User: The target is the ERAP1-like C-terminal domain-containing protein from Halocaridina rubra, and the binder is a nanobody of 113 residues, numbered sequentially along the chain.
Target sequence: MNVYTSQRYMLDLIIPLYESTASQESYDNVQQQQLNTLATAWACGLGYDDCIEMAVNLYAKWMKDPDDISIINPNIKKTVYCTAIAEGGGKDWEFAWSKYLEAESSFERGKLLEAMGCTRNTEILHRYLEKAFTKGSRIKQMDALVVFYSVAKNVVGRDVAWNFLRQNGRSIYEQ
Starting binder sequence: EVQLVESGGGVVQPGGSLRLSCVASRITVSKHSMAWYRQTPGNQRDWLATITKRGSLKYADSVKGRFTVSRDNAKNTVYLQMNSLRPEDTALYYCRDGPLQYWGQGTLVTVSS

Modelled complex:
Amino acid sequence: MNVYTSQRYMLDLIIPLYESTASQESYDNVQQQQLNTLATAWACGLGYDDCIEMAVNLYAKWMKDPDDISIINPNIKKTVYCTAIAEGGGKDWEFAWSKYLEAESSFERGKLLEAMGCTRNTEILHRYLEKAFTKGSRIKQMDALVVFYSVAKNVVGRDVAWNFLRQNGRSIYEQ
Amino acid sequence: EVQLVESGGGVVQPGGSLRLSCVASRITVSKHSMAWYRQTPGNQRDWLATITKRGSLKYADSVKGRFTVSRDNAKNTVYLQMNSLRPEDTALYYCRDGPLQYWGQGTLVTVSS
């Protein structure tokens, strides 16, 4: 079975799970909520158009009404943020940055830090690493490694992270 | 704002057939994945069928071979053809736009003697 056939096979398995769990409006059933979280991450990651469009639309609605915390269900926030930033451009990234700066929850800050590493724009990824490792940065020293790993996990970010490490290894070590 | 209006529900005898319609406004049904769900009192909504944006058809095991989802792009309408109906198919049936997560108001199907 080649890579293309395996991805299509996995998508055929995940779509029913995604659809069957996506209808939950109640969180009383933790197992179904966790299944929806997993199915949403896999569906969007495998390129299911429905999932990607949902994520982009929810993020765009949130950008238009930034104070409405109900737009994106908490259990899919990580996937929605990452997917929308990966599909988007500089404006989508800058919105996440502004939300990171104002976030009061360490969980929300963590989701935003990881999601900002999902952008496919290598120039933004480089600046993001610079922000993380600059003295006086709005990114806490212990969170700088989260930024680095988030960029390194990104297919387009591997070389950016590697070159940054080679050029700045002592600075990263001292932090 | 997006509206989804289901129709075609009613009372039918076991073994009978019924076709549900979902007319959409403010979206184009051929550009979105569209799905059918049903709900009985005291239970969560059950997914039944999806027609994807690309035209792929997906079905829950409980309705495979009995239900068929389709769409008519000229009428901006999604259909659920239900055959070999059983009393356990009695439910409120909903149409859903997957990407925007809109629901219709539902149409009631009752299967009884």
How does this starting design sit on the target?

Expert: Everything here, structures and effects alike, is computed by a structure prediction model and unconfirmed by experiment. In the model, the nanobody covers a strongly acidic, mostly helical surface. In CDR2, three basic residues form salt bridges: K53 with the target's E53, R54 with its D49, and K58 with its D12, while K58 also rests against I15. In CDR1, S33 sits against D50. In CDR3, R96 hydrogen-bonds to the backbone of A22, P99 lies against D50 and E53, L100 meets N57, and Q101 meets M54. The framework helps too: Y37 and W47 reach E19, Q44 bonds to Q24, and W103 covers S23. This is the first incumbent.

User: Take S33 in CDR1, next to the target's D50. Does S33R improve complementarity at the interface?

Expert: No, binding is predicted to worsen by a large margin, so the incumbent stays. Serine makes a small contact with D50. The model can't place the arginine confidently, so its new contacts can't be read. Arginine's charge is opposite to D50's, so the likelier problem is its bulk.

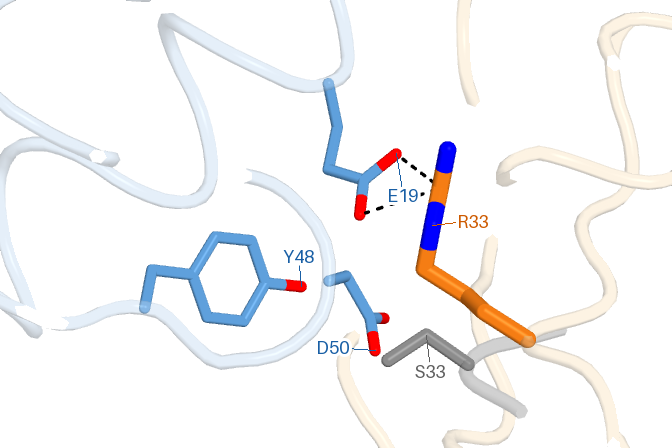
Close-up of S33R, with the old side chain in gray, the new one in orange and the target's E19, Y48 and D50 in blue. Only one of the repeated predictions is pictured each time, with dashes for its possible hydrogen bonds; the text goes by what most predictions agree on, which may be fewer bonds.

User: Next is CDR2, where R54 pairs with the target's D49. Explain what R54M does to binding.

Expert: It leaves predicted binding about unchanged, and the incumbent is kept. Methionine has no charge, so the salt bridge goes and only a faint touch on D49 remains. Q101 also loses its contact with the target's M54. The salt bridge may therefore contribute little here, perhaps because it sits where water can compete for both charges.

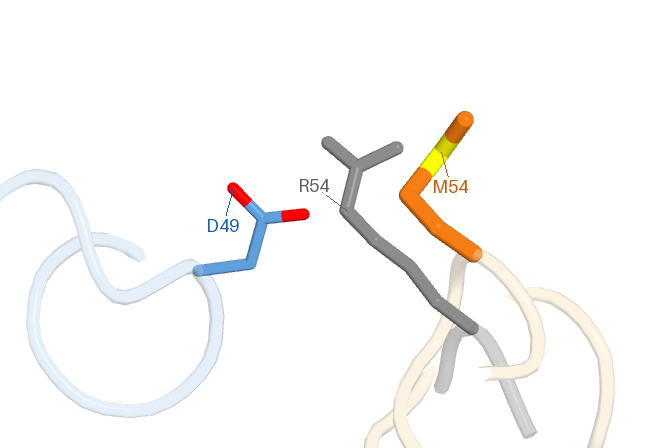
Close-up of R54M beside the target's D49.

User: Now two mutations together: T52V in CDR2, where threonine lightly touches the target's Y48, and P99F in CDR3, where proline rests on D50 and E53. Is binding enhanced by the T52V + P99F variant?

Expert: No, it is predicted to be greatly diminished, and the incumbent stands. Neither new side chain is placed confidently. Phenylalanine is much larger than proline and may not fit the same space, but the pair was changed together, so the loss can't be assigned to either one.

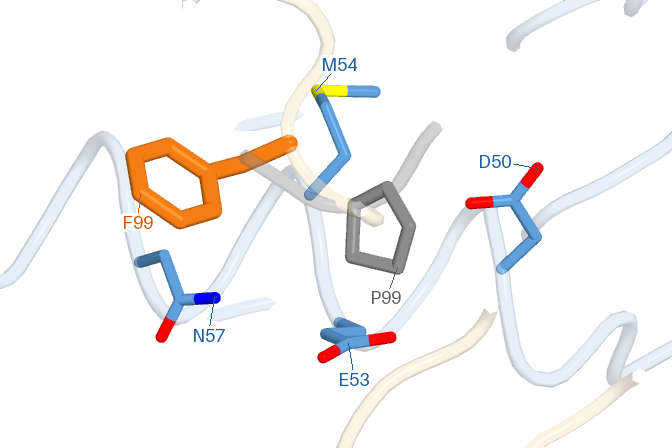
Close-up of P99F near the target's D50, E53, M54 and N57.

User: Consider T52A + R96Y. The first trims the threonine near Y48, and the second replaces the CDR3 arginine that bonds to the backbone of A22. Does this variant gain or lose affinity compared with the incumbent?

Expert: It loses affinity, by a large predicted margin, and isn't carried forward. The model is unsure of both new residues. Tyrosine lacks arginine's positive charge, which may matter on so acidic a surface, though nothing here separates its effect from that of T52A.

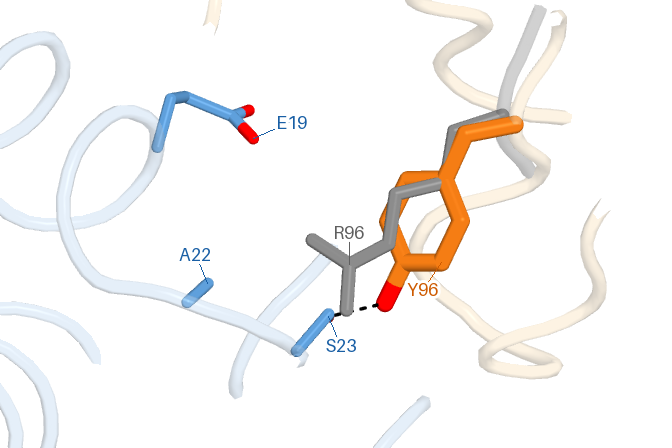
Close-up of R96Y near the target's E19, A22 and S23.

User: Back to CDR1, with K31R + S33M. K31 only grazes the target's E53, while S33 sits against D50. Is this a gain-of-affinity change?

Expert: No, it is predicted to reduce affinity greatly, and the incumbent remains. K31R keeps the positive charge, whereas S33M swaps a small polar side chain for a long, greasy one beside an acid. That makes S33M the more suspect of the two, but the model places neither confidently and the pair isn't separated.

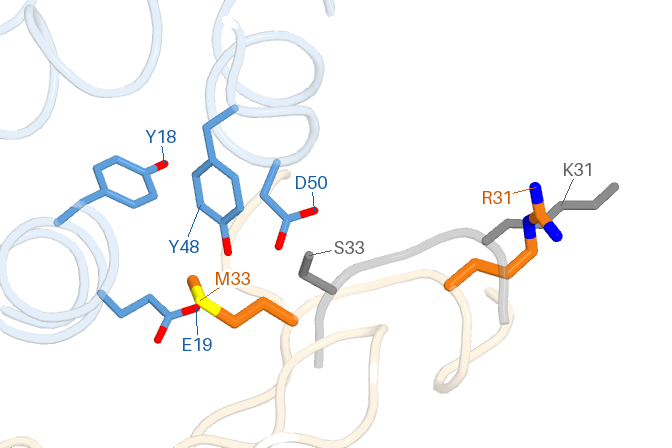
Close-up of K31R and S33M near the target's Y18, E19, Y48 and D50.

User: What about G98R + P99N at the tip of CDR3? G98 barely meets D50, and P99 rests on D50 and E53. Does the pair improve complementarity?

Expert: No, predicted binding worsens sharply, so the incumbent holds. Both replacements lack a confident placement. Arginine adds a great deal of bulk where glycine had no side chain, and asparagine gives up proline's rigidity. Either could disturb the loop, and this design can't say which does.

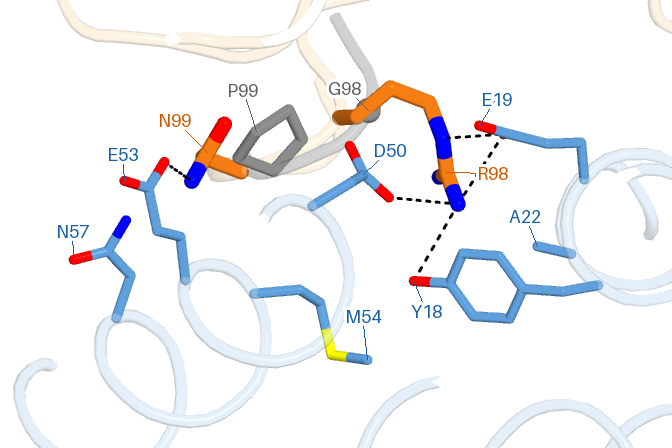
Close-up of G98R and P99N near the target's Y18, E19, A22, D50, E53, M54 and N57.

User: Position 54 again, now as R54G + Y102W. Y102, late in CDR3, only brushes the target's K61. Explain what this does to binding.

Expert: It leaves predicted binding about unchanged, and the incumbent stays. G54 has no side chain to reach D49, and W102 finds no lasting contact with the target. As with R54M, the salt bridge to D49 can disappear at no visible cost, although a compensating effect from W102 can't be excluded.

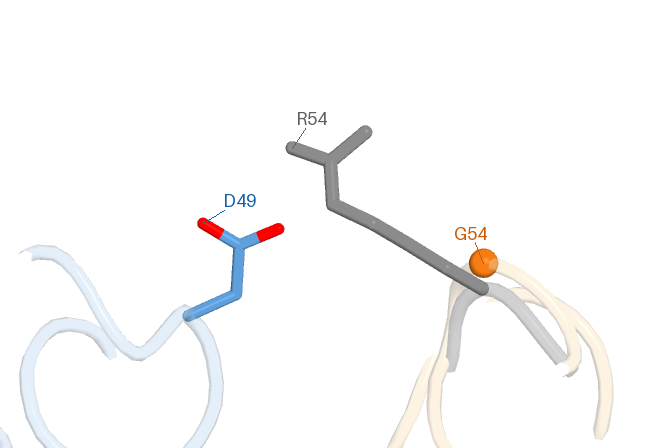
Close-up of R54G beside the target's D49.

User: Now R54Y + K58W in CDR2. R54 pairs with D49, while K58 pairs with D12 and rests against I15. Is binding enhanced?

Expert: Yes, it is predicted to be enhanced, and this design becomes the incumbent. Y54 lies against D49, and W58 spreads over the target's R8, L11, D12 and I15. Some contacts are lost, including R96's bond to the backbone of A22. A broad aromatic ring plausibly suits the greasy I15 and L11 better than lysine does, but the two mutations share the credit.

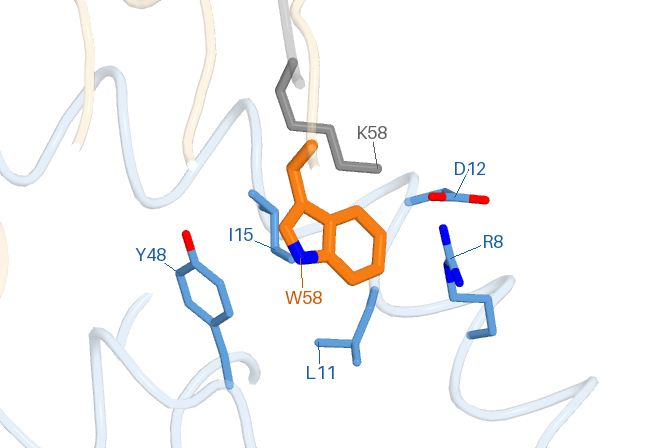
Close-up of K58W near the target's R8, L11, D12, I15 and Y48.

User: The incumbent now carries Y54 and W58. Does W58Y gain or lose affinity?

Expert: It gains affinity in the prediction, and Y58 is carried forward. Tyrosine gives up contact with R8 and L11 but still rests on D12 and I15, and it adds a hydrogen bond to D12. Nearby, T50 now meets E19, and K53 forms a salt bridge with D49. The smaller ring may simply fit better; this comparison doesn't show whether the new bond matters.

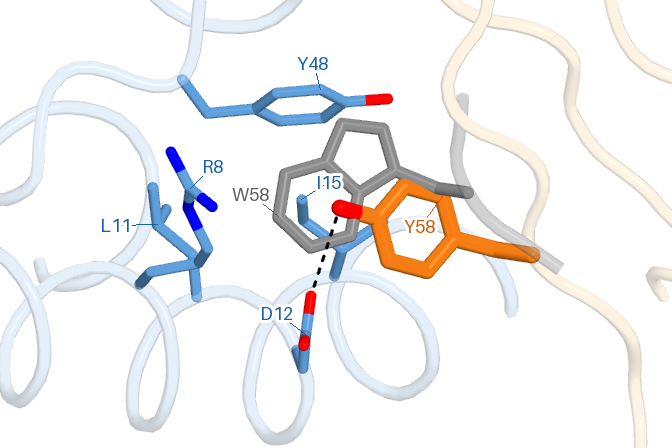
Close-up of W58Y near the target's R8, L11, D12, I15 and Y48.

User: G98 comes up again, this time alone. Is G98S a gain-of-affinity mutation?

Expert: No, it is predicted to reduce affinity greatly, and the incumbent is unchanged. The contacts hardly explain so large a drop: S98 grazes E19 and D50, and T50 loses its contact with E19. One possibility is that the loop needs glycine's flexibility, which even a small side chain restricts.

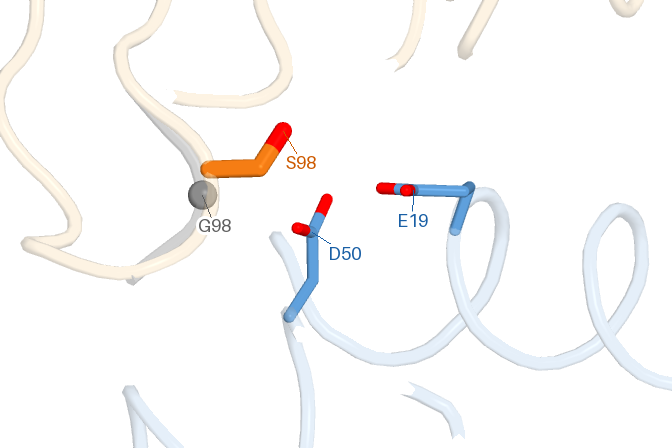
Close-up of G98S near the target's E19 and D50.

User: Y58 now bonds to D12 and rests on I15. Does Y58M improve complementarity?

Expert: No, predicted binding worsens by a large margin, so Y58 stays. The model has no confident placement for the methionine. It is greasy but has no ring, which suggests that a flat aromatic surface matters at this spot.

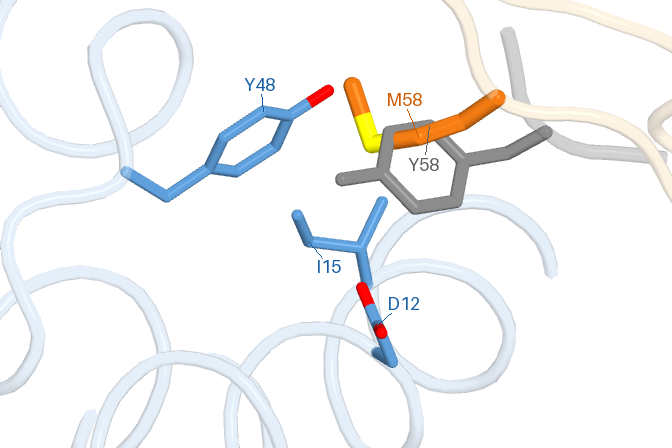
Close-up of Y58M near the target's D12, I15 and Y48.

User: Return to S33 with a smaller change. Explain what S33A does to binding.

Expert: It leaves predicted binding about unchanged, and the incumbent keeps its serine. Alanine rests against D50 just as serine did, so the hydroxyl group appears to add little.

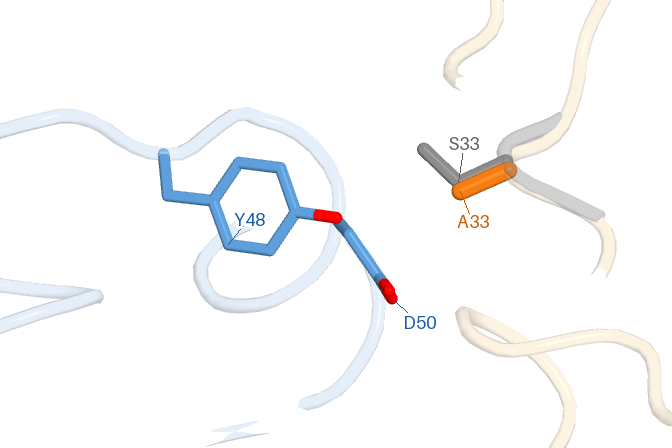
Close-up of S33A near the target's Y48 and D50.

User: And smaller still: is binding enhanced by S33G?

Expert: Yes, it is predicted to be enhanced, and G33 joins the incumbent. With no side chain in the way, the nanobody's own backbone at G33 hydrogen-bonds to D50. Close approach of the backbone is a plausible reason for the gain.

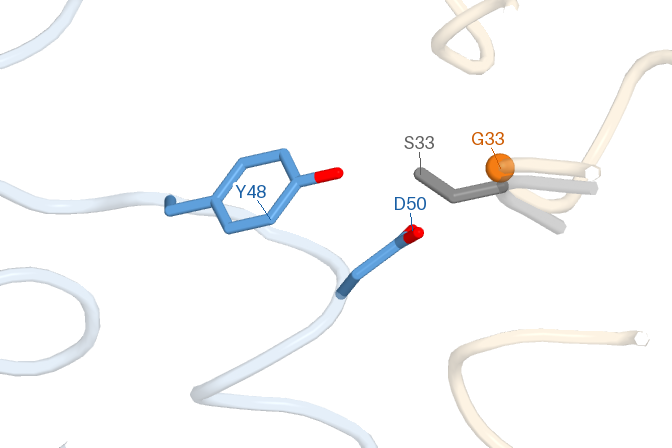
Close-up of S33G near the target's Y48 and D50.

User: Next, T50N + R96M. T50 in CDR2 rests on E19, and R96 now only skims A22. Does this variant gain or lose affinity?

Expert: It loses affinity in the prediction, and the incumbent stays. The contacts don't explain why: N50 still meets E19 and adds a hydrogen bond to Y48, while Y37 gains one to E19. M96 merely skims E19. Losing arginine's positive charge near an acidic surface could contribute, but the two mutations aren't separated.

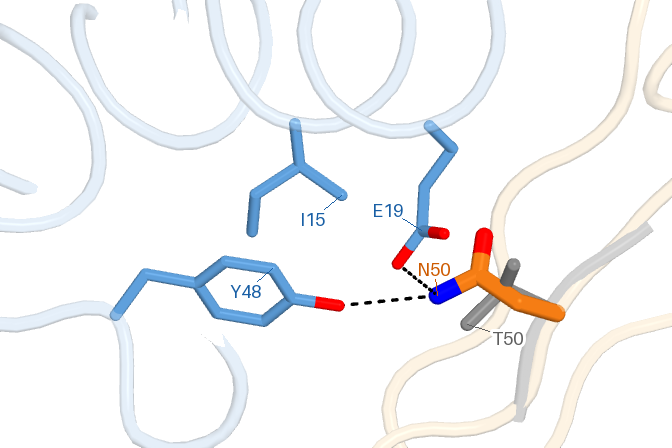
Close-up of T50N near the target's I15, E19 and Y48.

User: Consider Y54R + Y102L, which puts arginine back at 54, where tyrosine bonds to D49, and changes a residue with no steady target contact. Is this a gain of affinity?

Expert: Yes, affinity is predicted to improve, and both mutations are carried forward. R54 regains the salt bridge with D49, while L102 still has no steady contact. K53's salt bridge with D49, Y58's bond to R8 and L100's contact with N57 are all lost. The net gain is therefore not clearly explained, and neither mutation can claim it alone.

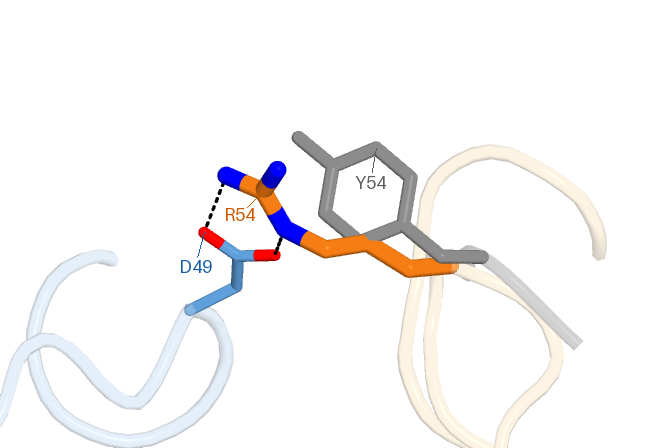
Close-up of Y54R beside the target's D49.

User: Y58F removes only the hydroxyl group that bonds to D12. Does it improve complementarity?

Expert: No, predicted binding is about unchanged, and Y58 is retained. Phenylalanine loses the hydrogen bond but still covers D12, I15 and P16. The ring seems to do most of the work, with the bond adding little.

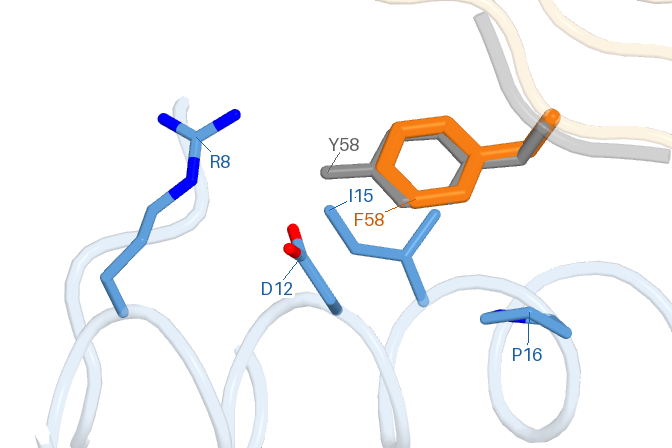
Close-up of Y58F near the target's R8, D12, I15 and P16.

User: Last, P99 on its own. It rests on D50 and E53, and its backbone bonds to N57. Explain what P99Y does to binding.

Expert: It impairs predicted binding, and the incumbent stands. Y99 touches E53 and N57, but the contact with D50 and the backbone bond to N57 are gone. The larger, less rigid residue probably shifts the loop away from its favored position.

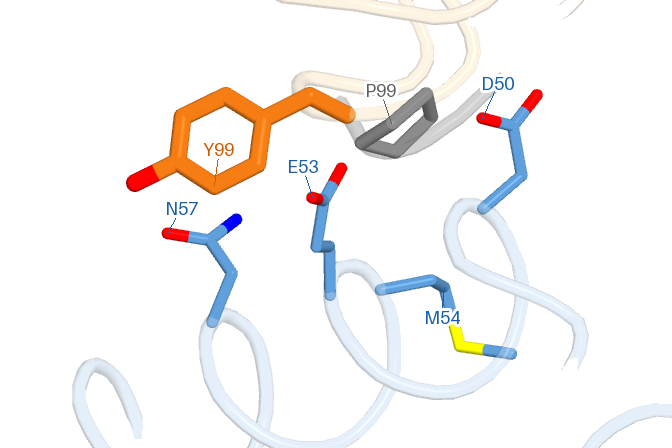
Close-up of P99Y near the target's D50, E53, M54 and N57.

User: Which design finishes best?

Expert: The one carrying S33G + K58Y + Y102L relative to the start, with R54 back to its original arginine. Its binding is predicted to be far better than the starting design's, and its modelled interface is confident.
Final binder sequence: EVQLVESGGGVVQPGGSLRLSCVASRITVSKHGMAWYRQTPGNQRDWLATITKRGSLYYADSVKGRFTVSRDNAKNTVYLQMNSLRPEDTALYYCRDGPLQLWGQGTLVTVSS

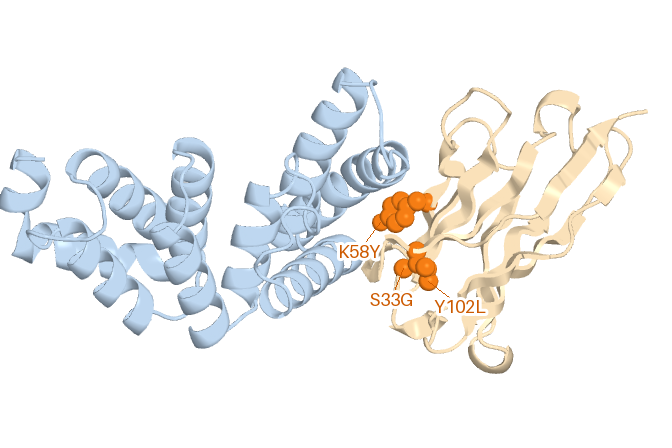
The whole final complex, with the target in pale blue, the binder in pale orange and the side chains that differ from the start as orange spheres.

User: So what does this target want from a binder?

Expert: The predictions favor an aromatic ring at 58, lying over D12, I15 and P16. Tyrosine and phenylalanine score about alike, tryptophan falls behind tyrosine, and methionine fails badly. At 33 they favor almost nothing: glycine beats serine and alanine, and the designs with arginine or methionine there do far worse. In CDR3, G98 and P99 are best left alone. Serine at 98 and tyrosine at 99 each hurt when tested singly.

Basic residues suit the acidic surface, with K53 facing E53 and D49, R54 facing D49, and framework R45 facing E25 in the final model. Still, position 54 is tolerant, since methionine costs nothing visible and arginine's return came together with Y102L. Y37, W47 and W103 support the interface around E19 and S23, but were never varied. The roles of T50, T52 and R96 remain open, because they changed only in pairs, all of which lost. The main things to avoid are bulk at 33, any side chain at 98, and a non-aromatic residue such as methionine at 58.